The target was an ABC transporter substrate-binding protein from Actinomycetes.

Target sequence: MPLPKPIERTGALAAALGADLKSAKVTAAKARFDKASETLRAAAKARPGLKVLAASASPDLFYASSPNKNTDLIYFKELGVELIVPEKPSQDGYFEELSWENAGKYKADVIMLDTRTQALQPKDLGSKPSWKDLPAVKAGQVVAWQPEPRFSYEGCAPIIESLAQTIQSAKKTG

Starting minibinder sequence: SEKLRKILRDKKIREALKLFFEDQSERLERMINNPPPIDKKDLIEVLEELVEVFKLLFKKLLKEE

Predicted complex (target, then binder):
Amino acid sequence: MPLPKPIERTGALAAALGADLKSAKVTAAKARFDKASETLRAAAKARPGLKVLAASASPDLFYASSPNKNTDLIYFKELGVELIVPEKPSQDGYFEELSWENAGKYKADVIMLDTRTQALQPKDLGSKPSWKDLPAVKAGQVVAWQPEPRFSYEGCAPIIESLAQTIQSAKKTG
Amino acid sequence: SEKLRKILRDKKIREALKLFFEDQSERLERMINNPPPIDKKDLIEVLEELVEVFKLLFKKLLKEE
């Protein structure tokens, strides 16, 4: 289910419990989210063939995330982002495990890199031989990705804006 | 207790609660099934969202007085 759906459901609960969805704050947050979404749609349309990989890094493995399970990735795909679909997903279909030797299997132009506390960040990845040679890394086209954001317009709009800015400035790497 | 029962008789509120918890449950399932392992920070974030819902429910209970 795409990201706007759980946001709307959370809002519907809040409204049923007495919150004012027509307040200036809520209205402005929704407008920001809608504008960010259209900016991302336009950015993706302007960059046909630009491949985006959602990924998470650990000391032993590089995880290629499937775009078919996460509400945010489903939404980005719906907006026209060309997300790479891993060829050999886990049994549950959430990701493919790649050795660091094989981290370049998917020639991504942009990497959305998981920022959760337990995931390695670019400052920790310089020692991984394959990391520096990834086309997206050499091009400086790595964007912070917070998976599983709070289901609110205010919480999600900055994430969409950041991805849109990255795609807008990105170049095809191959 | 009787005030809570009155609020929960509202089908609109019950349906909205059901969908909210379903969506949060699916979000947690994704967090658990995607590396890295869920940590304290992730759990606290989900719990804070639940607390906000309970605050709204409690506020409504007090208003029904």

All structures were computed rather than measured, and each change in binding is a model's prediction for that variant's interface.

## Trial 1: D23->Y + R30->N

The binder mutations D23->Y + R30->N, both in helix 2, gave a large predicted loss against the starting design, the current lead. D23 had formed a salt bridge with target R9, and R30 another with target E148. Removing both charges probably cost these pairings, but the variant could not be placed reliably on the target, and neither mutation could be blamed alone.

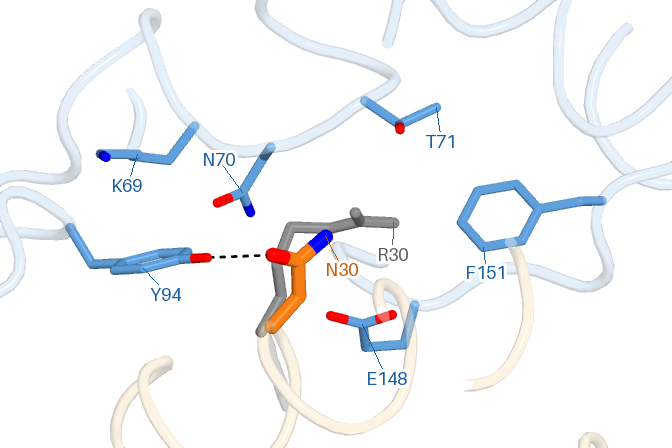
R30->N near target N70, Y94 and E148, with the old side chain in gray, the new one in orange and target residues in blue. Here and below, any dashes link polar atoms that lie close in one sampled model; the text counts only contacts that most of the models share.

## Trial 2: E49->Q

With E49->Q in helix 3, predicted binding was weaker. Glutamine still lay against target R150 and added a hydrogen bond to the backbone of target F151. That bond apparently did not make up for removing a negative charge beside an arginine.

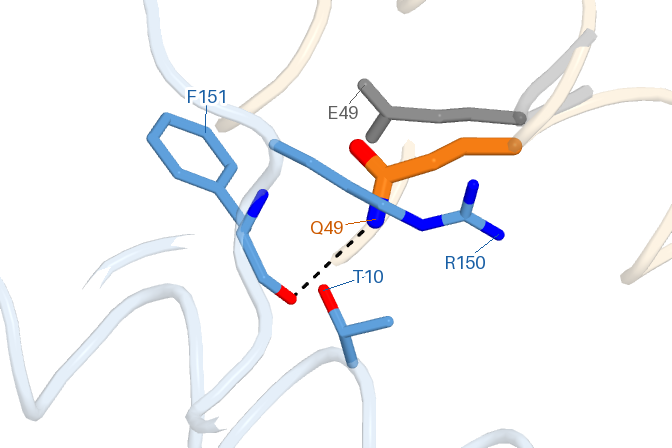
E49->Q with target T10, R150 and F151.

## Trial 3: Q24->L

Q24->L in helix 2 scored below the current lead. Glutamine had only grazed target F151, and leucine found no lasting partner. Despite new contacts farther along the binder, R27 lost its packing and backbone hydrogen bond with target E148, so the cost may have been indirect.

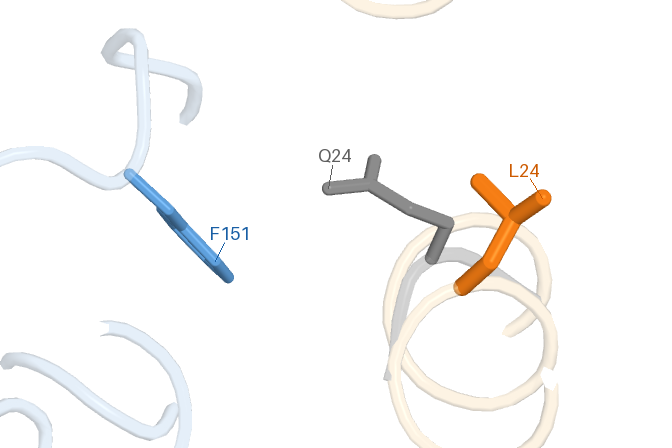
Q24->L beside target F151.

## Trial 4: D23->L

A predicted loss followed D23->L. Leucine kept the aspartate's contact with target P6 and also reached target M1 and F151, but it could not form the salt bridge to target R9. Charge pairing seemed to be worth more here than added nonpolar contact.

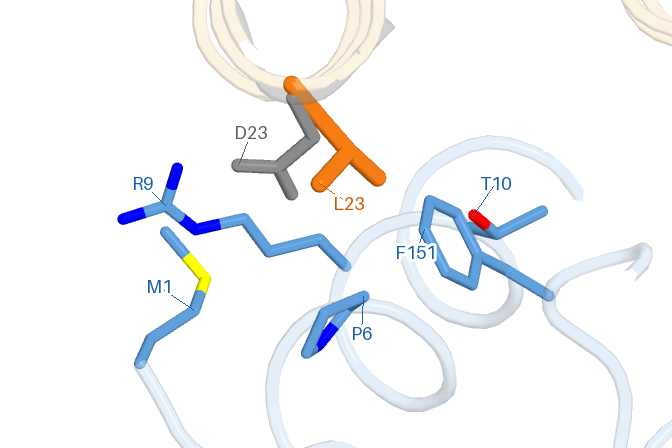
D23->L among target M1, P6, R9 and F151.

## Trial 5: L19->Y

L19->Y in helix 2 left predicted binding essentially unchanged. Tyrosine rested against target R9 as leucine had, and its ring and hydroxyl gained no further partner.

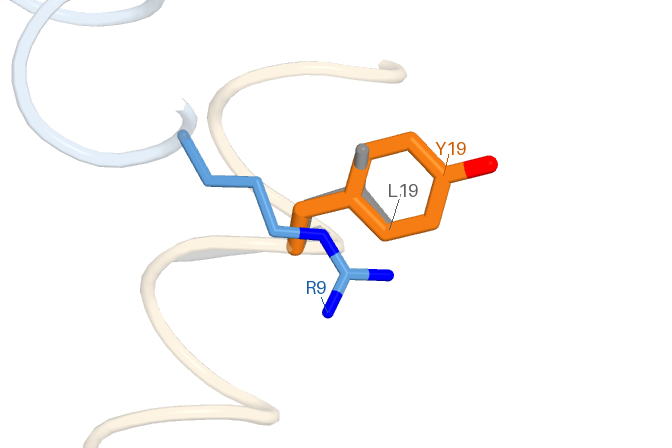
L19->Y next to target R9.

## Trial 6: R27->F

R27->F in helix 2 made predicted binding much weaker. Phenylalanine preserved the packing against target E148 and F151, but could not donate the arginine's hydrogen bond to the E148 backbone. Binder F20 and M31 also lost contacts. The result suggested that this target loop needed a polar, positively charged partner as well as bulk.

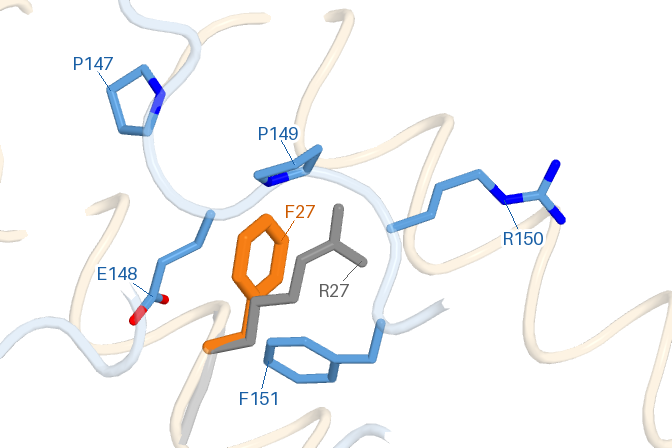
R27->F at the target loop spanning P147 to F151.

## Trial 7: A16->V

The A16->V variant, altered in helix 2, scored below the current lead. Valine retained the contact with target L13 and added target A12, while binder I13 lost touch with target A16. The branched side chain may have held the two helices slightly apart where alanine had allowed a close fit.

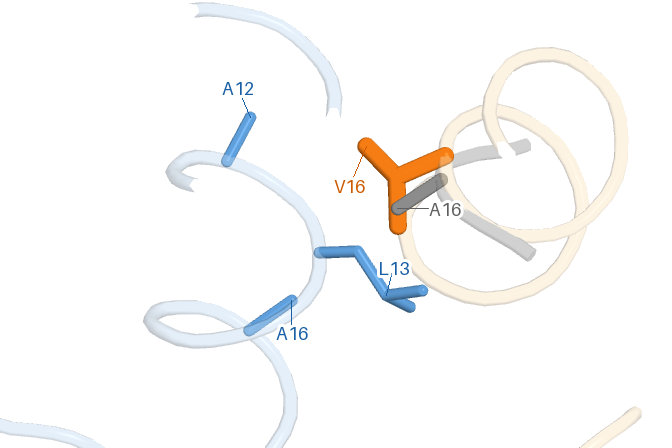
A16->V facing target A12, L13 and A16.

## Trial 8: L19->Q

Predicted binding was about the same with L19->Q. Glutamine, like leucine and tyrosine, lay along target R9. With aliphatic, aromatic and polar side chains all accepted, this position appeared to discriminate little.

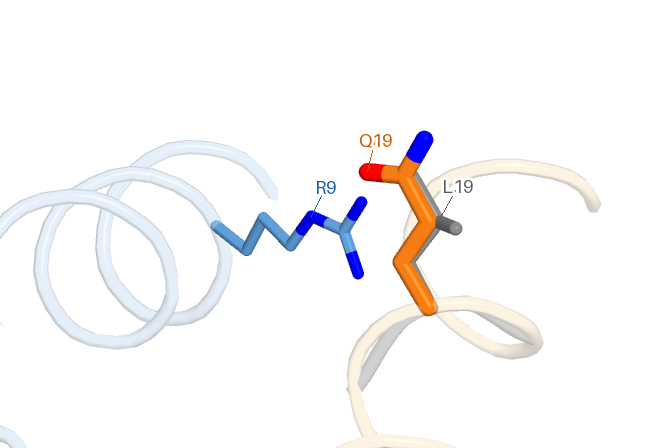
L19->Q beside target R9.

## Trial 9: R30->I + P35->I

Together, R30->I + P35->I produced a large predicted loss. R30 had paired with target E148, while P35, in the loop between helices 2 and 3, had nestled against target Y63 and F95. Losing the charge or the proline's backbone constraint could have mattered, but no trustworthy binding arrangement emerged and the two effects were not separated.

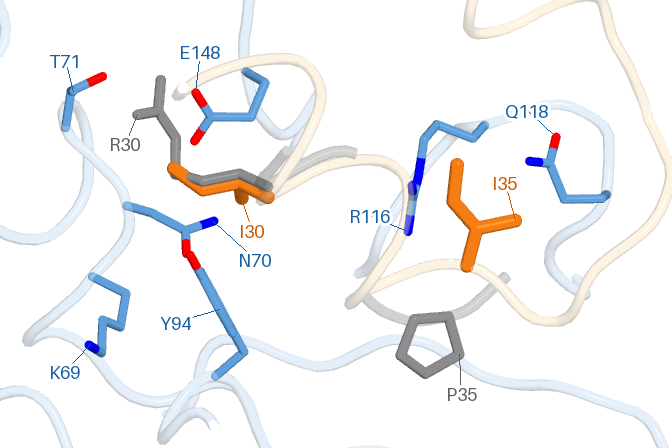
R30->I + P35->I with target N70, Y94, R116 and E148.

## Trial 10: R27->Q + E29->Q

R27->Q + E29->Q in helix 2 scored far below the current lead. The model was unsure where this variant sat. E29 had only skimmed target Y94, whereas R27 had engaged target E148 and F151. Given trial 6, losing the arginine was the likelier cause, although the pair did not establish this.

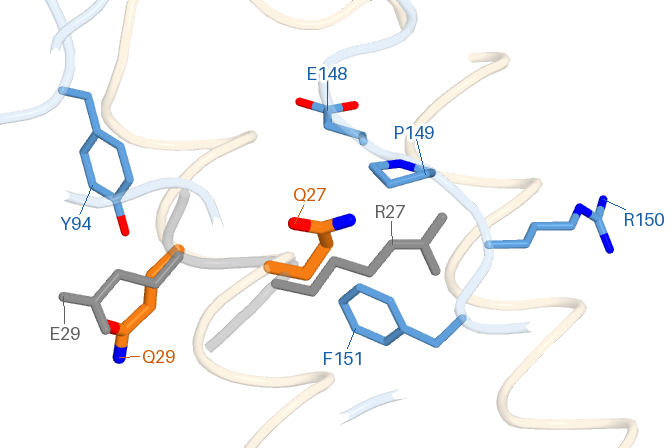
R27->Q + E29->Q with target Y94, E148 and F151.

## Trial 11: N34->G

The loop mutation N34->G made no appreciable difference to predicted binding. Asparagine had lain against target Y94, whereas glycine merely brushed target F95, and binder P36 slipped away from target A119. Neither lost contact seemed essential.

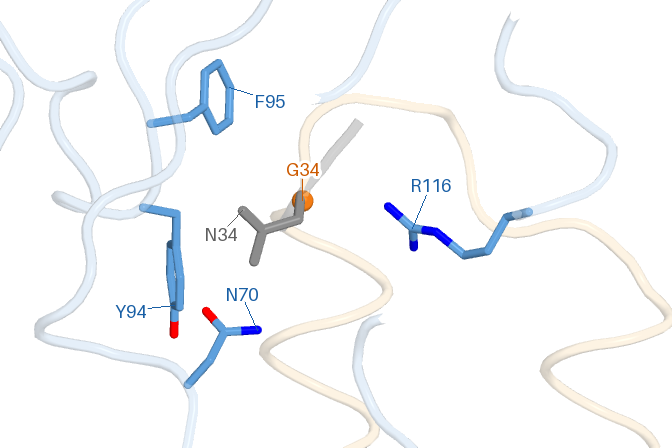
N34->G near target N70, Y94, F95 and R116.

## Trial 12: E29->T + R30->K

For E29->T + R30->K, predicted binding was weaker. Threonine remained marginal to target Y94. Lysine hydrogen-bonded to target N70 and the backbone of target P147, but lacked the salt bridge to target E148, from which binder R27 also disengaged. Positive charge alone may not have replaced arginine's longer reach and broader head, though a contribution from T29 could not be excluded.

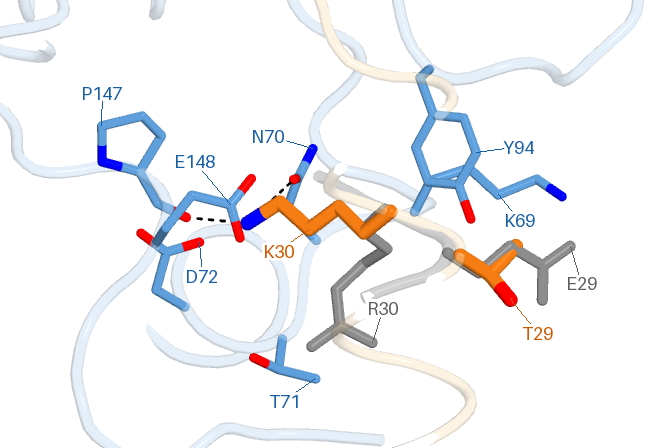
E29->T + R30->K with target N70, Y94, P147 and E148.

## Trial 13: R27->M

R27->M led to a large predicted loss. No dependable complex was modelled, so methionine's contacts could not be assessed. It offers a long, flexible side chain without arginine's charge or hydrogen-bond donors, which again pointed to a need for those features near target E148.

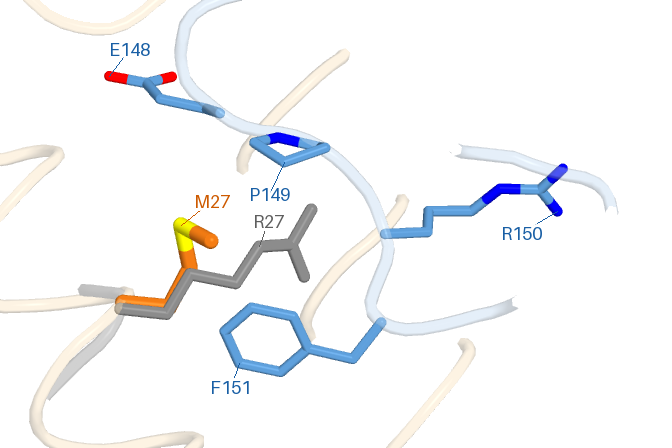
R27->M with target E148, P149, R150 and F151.

## Trial 14: P36->F

P36->F in the binder loop gave a predicted gain. Proline had touched target R116, Q118 and A119. Phenylalanine kept the latter two and extended to target S56, S58 and Y63, probably filling space that proline could not reach. Binder R27 also exchanged its backbone hydrogen bond with target E148 for a salt bridge, and binder N34 shifted from target Y94 to R116. This variant became the current lead.

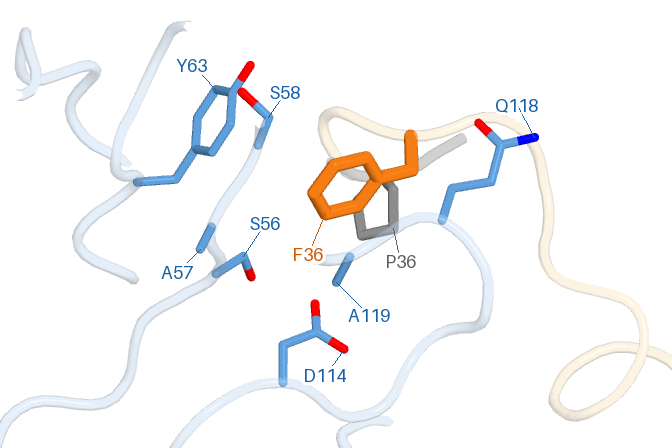
P36->F among target S56, S58, Y63, Q118 and A119.

## Trial 15: N34->P

Adding N34->P weakened predicted binding. Proline contacted target R116 as asparagine had, but binder D42 lost its salt bridge to that arginine. A second proline directly before P35 may have constrained the loop unfavorably, and the mutation was not kept.

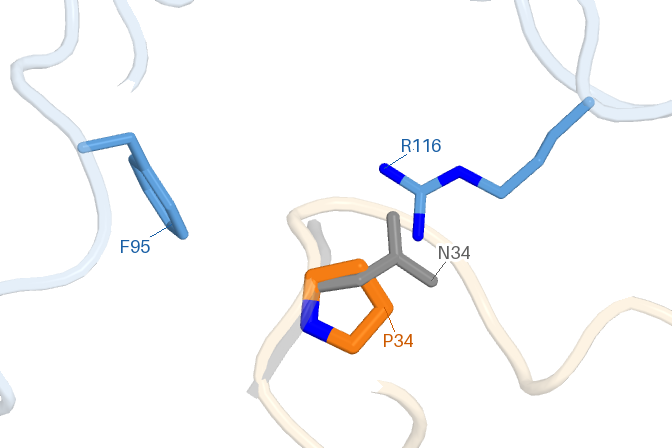
N34->P near target F95 and R116.

## Trial 16: E29->K + N34->G

With E29->K + N34->G, predicted binding was stronger. Lysine stayed at the fringe of target Y94, and glycine gave up target R116 for a faint contact with F95. Binder Q24 settled against target F151 and R27 regained its hydrogen bond to the target E148 backbone, but D42 lost its salt bridge, as in trial 15. The contacts offered no clear explanation. N34->G had been neutral only before F36 was present, so neither mutation could be credited alone. Both were carried forward.

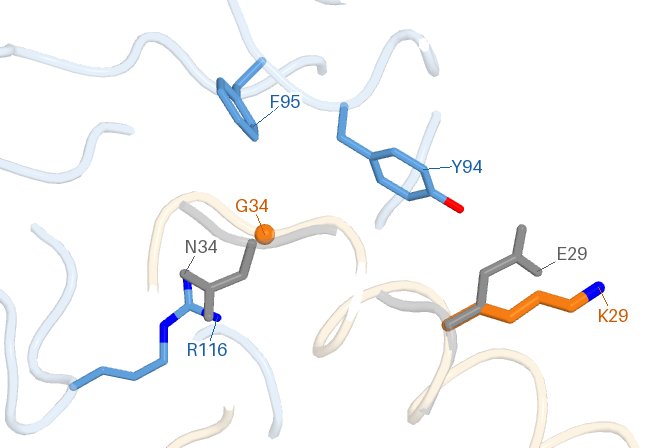
E29->K + N34->G with target Y94, F95 and R116.

## Trial 17: E45->V

E45->V in helix 3 scored above the current lead. Valine replaced a salt bridge to target R150 with packing against the same residue. Binder D39 gained hydrogen bonds to target Q118, and F36 regained target S58. Because binder E48 and E49 also paired with R150 in this variant, the charge at position 45 may have been dispensable, leaving valine to cover the arginine's aliphatic stem. The mutation joined the current lead.

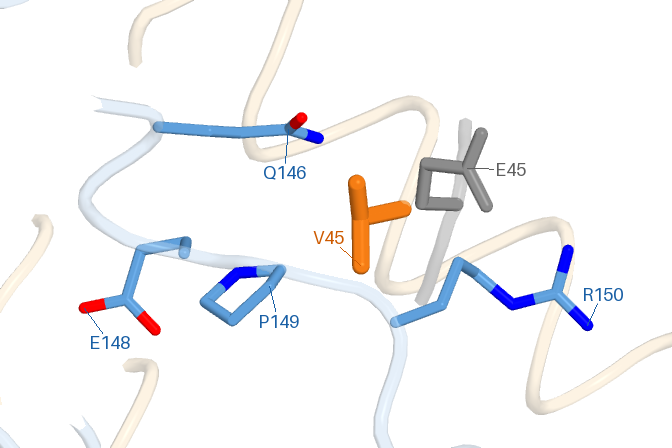
E45->V with target Q146, E148, P149 and R150.

## Trial 18: R27->M

In this new background, R27->M made predicted binding much weaker. Methionine still fitted against target E148 and F151, but lacked the salt bridge to E148 and the hydrogen bond to the backbone of target P149. As with phenylalanine, packing alone appeared unable to stand in for arginine's polar interactions.

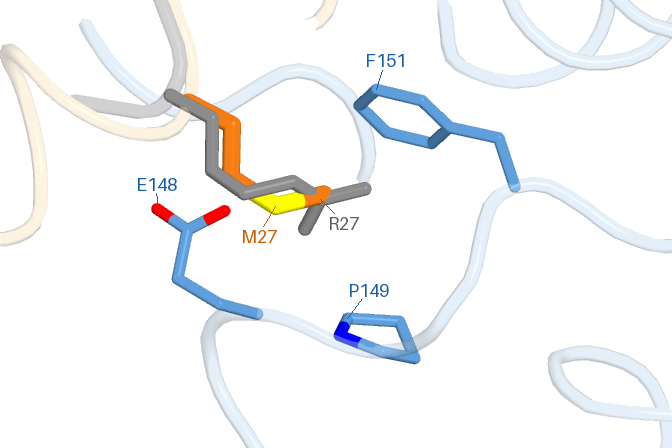
R27->M beside target E148, P149 and F151.

## Trial 19: G34->S

G34->S scored about level with the current lead. Serine made only glancing contact with target F95 and R116. Binder N33 gained a hydrogen bond to target Q91 while D39 lost its bonds to target Q118, changes that may have offset each other. Glycine was retained.

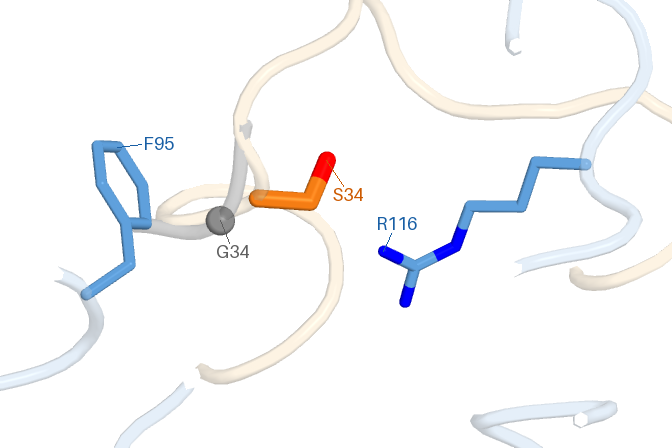
G34->S near target F95 and R116.

## Final design

The best design overall came from trial 17 and carried E29->K + N34->G + P36->F + E45->V. Its predicted binding was much stronger than that of the starting design, and its interface was modelled with confidence.

Final minibinder sequence: SEKLRKILRDKKIREALKLFFEDQSERLKRMINGPFPIDKKDLIVVLEELVEVFKLLFKKLLKEE

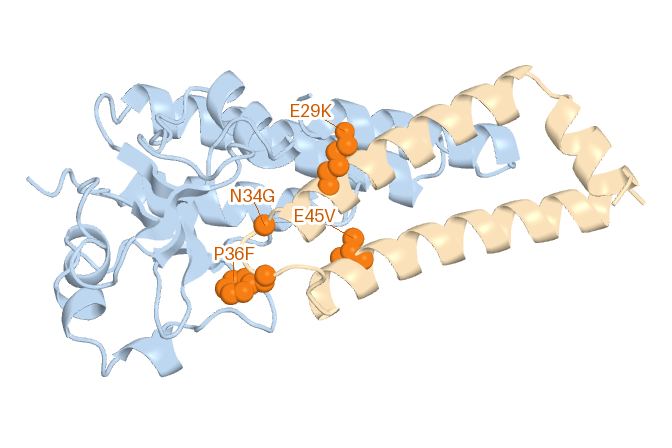
The final complex, with the target in pale blue, the binder in pale orange and side chains that differ from the start as orange spheres.

## What the predictions favored

The predictions favored charged partners along binder helix 2. The clearest case was arginine at position 27, facing target E148, P149 and F151, where every replacement came with a large predicted loss. Aspartate was preferred at position 23, opposite target R9. Arginine at position 30 also paired with target E148, although it was changed only alongside other mutations.

Next to these, binder I13, A16, L17, F20, V53 and L56 formed a nonpolar face against the target helix bearing L13 and L17. Small alanine was favored over valine at position 16, and the other positions were untested.

In the binder loop, the predictions favored aromatic F36 reaching toward target S56, S58, Q118 and A119, with P35 left against target Y63 and F95. Just beyond, binder D39, K41 and D42 made polar contacts with target T115 to Q118, but were never varied. At target R150, the preferred combination was nonpolar V45 with acidic E49.

Position 19 tolerated varied side chains, and position 34 accepted asparagine, glycine or serine, with K29 and G34 favored as a pair. The predictions argued against proline at 34, leucine at 24, and removing the charge at 23, 27 or 49, even when the replacement preserved or added contacts.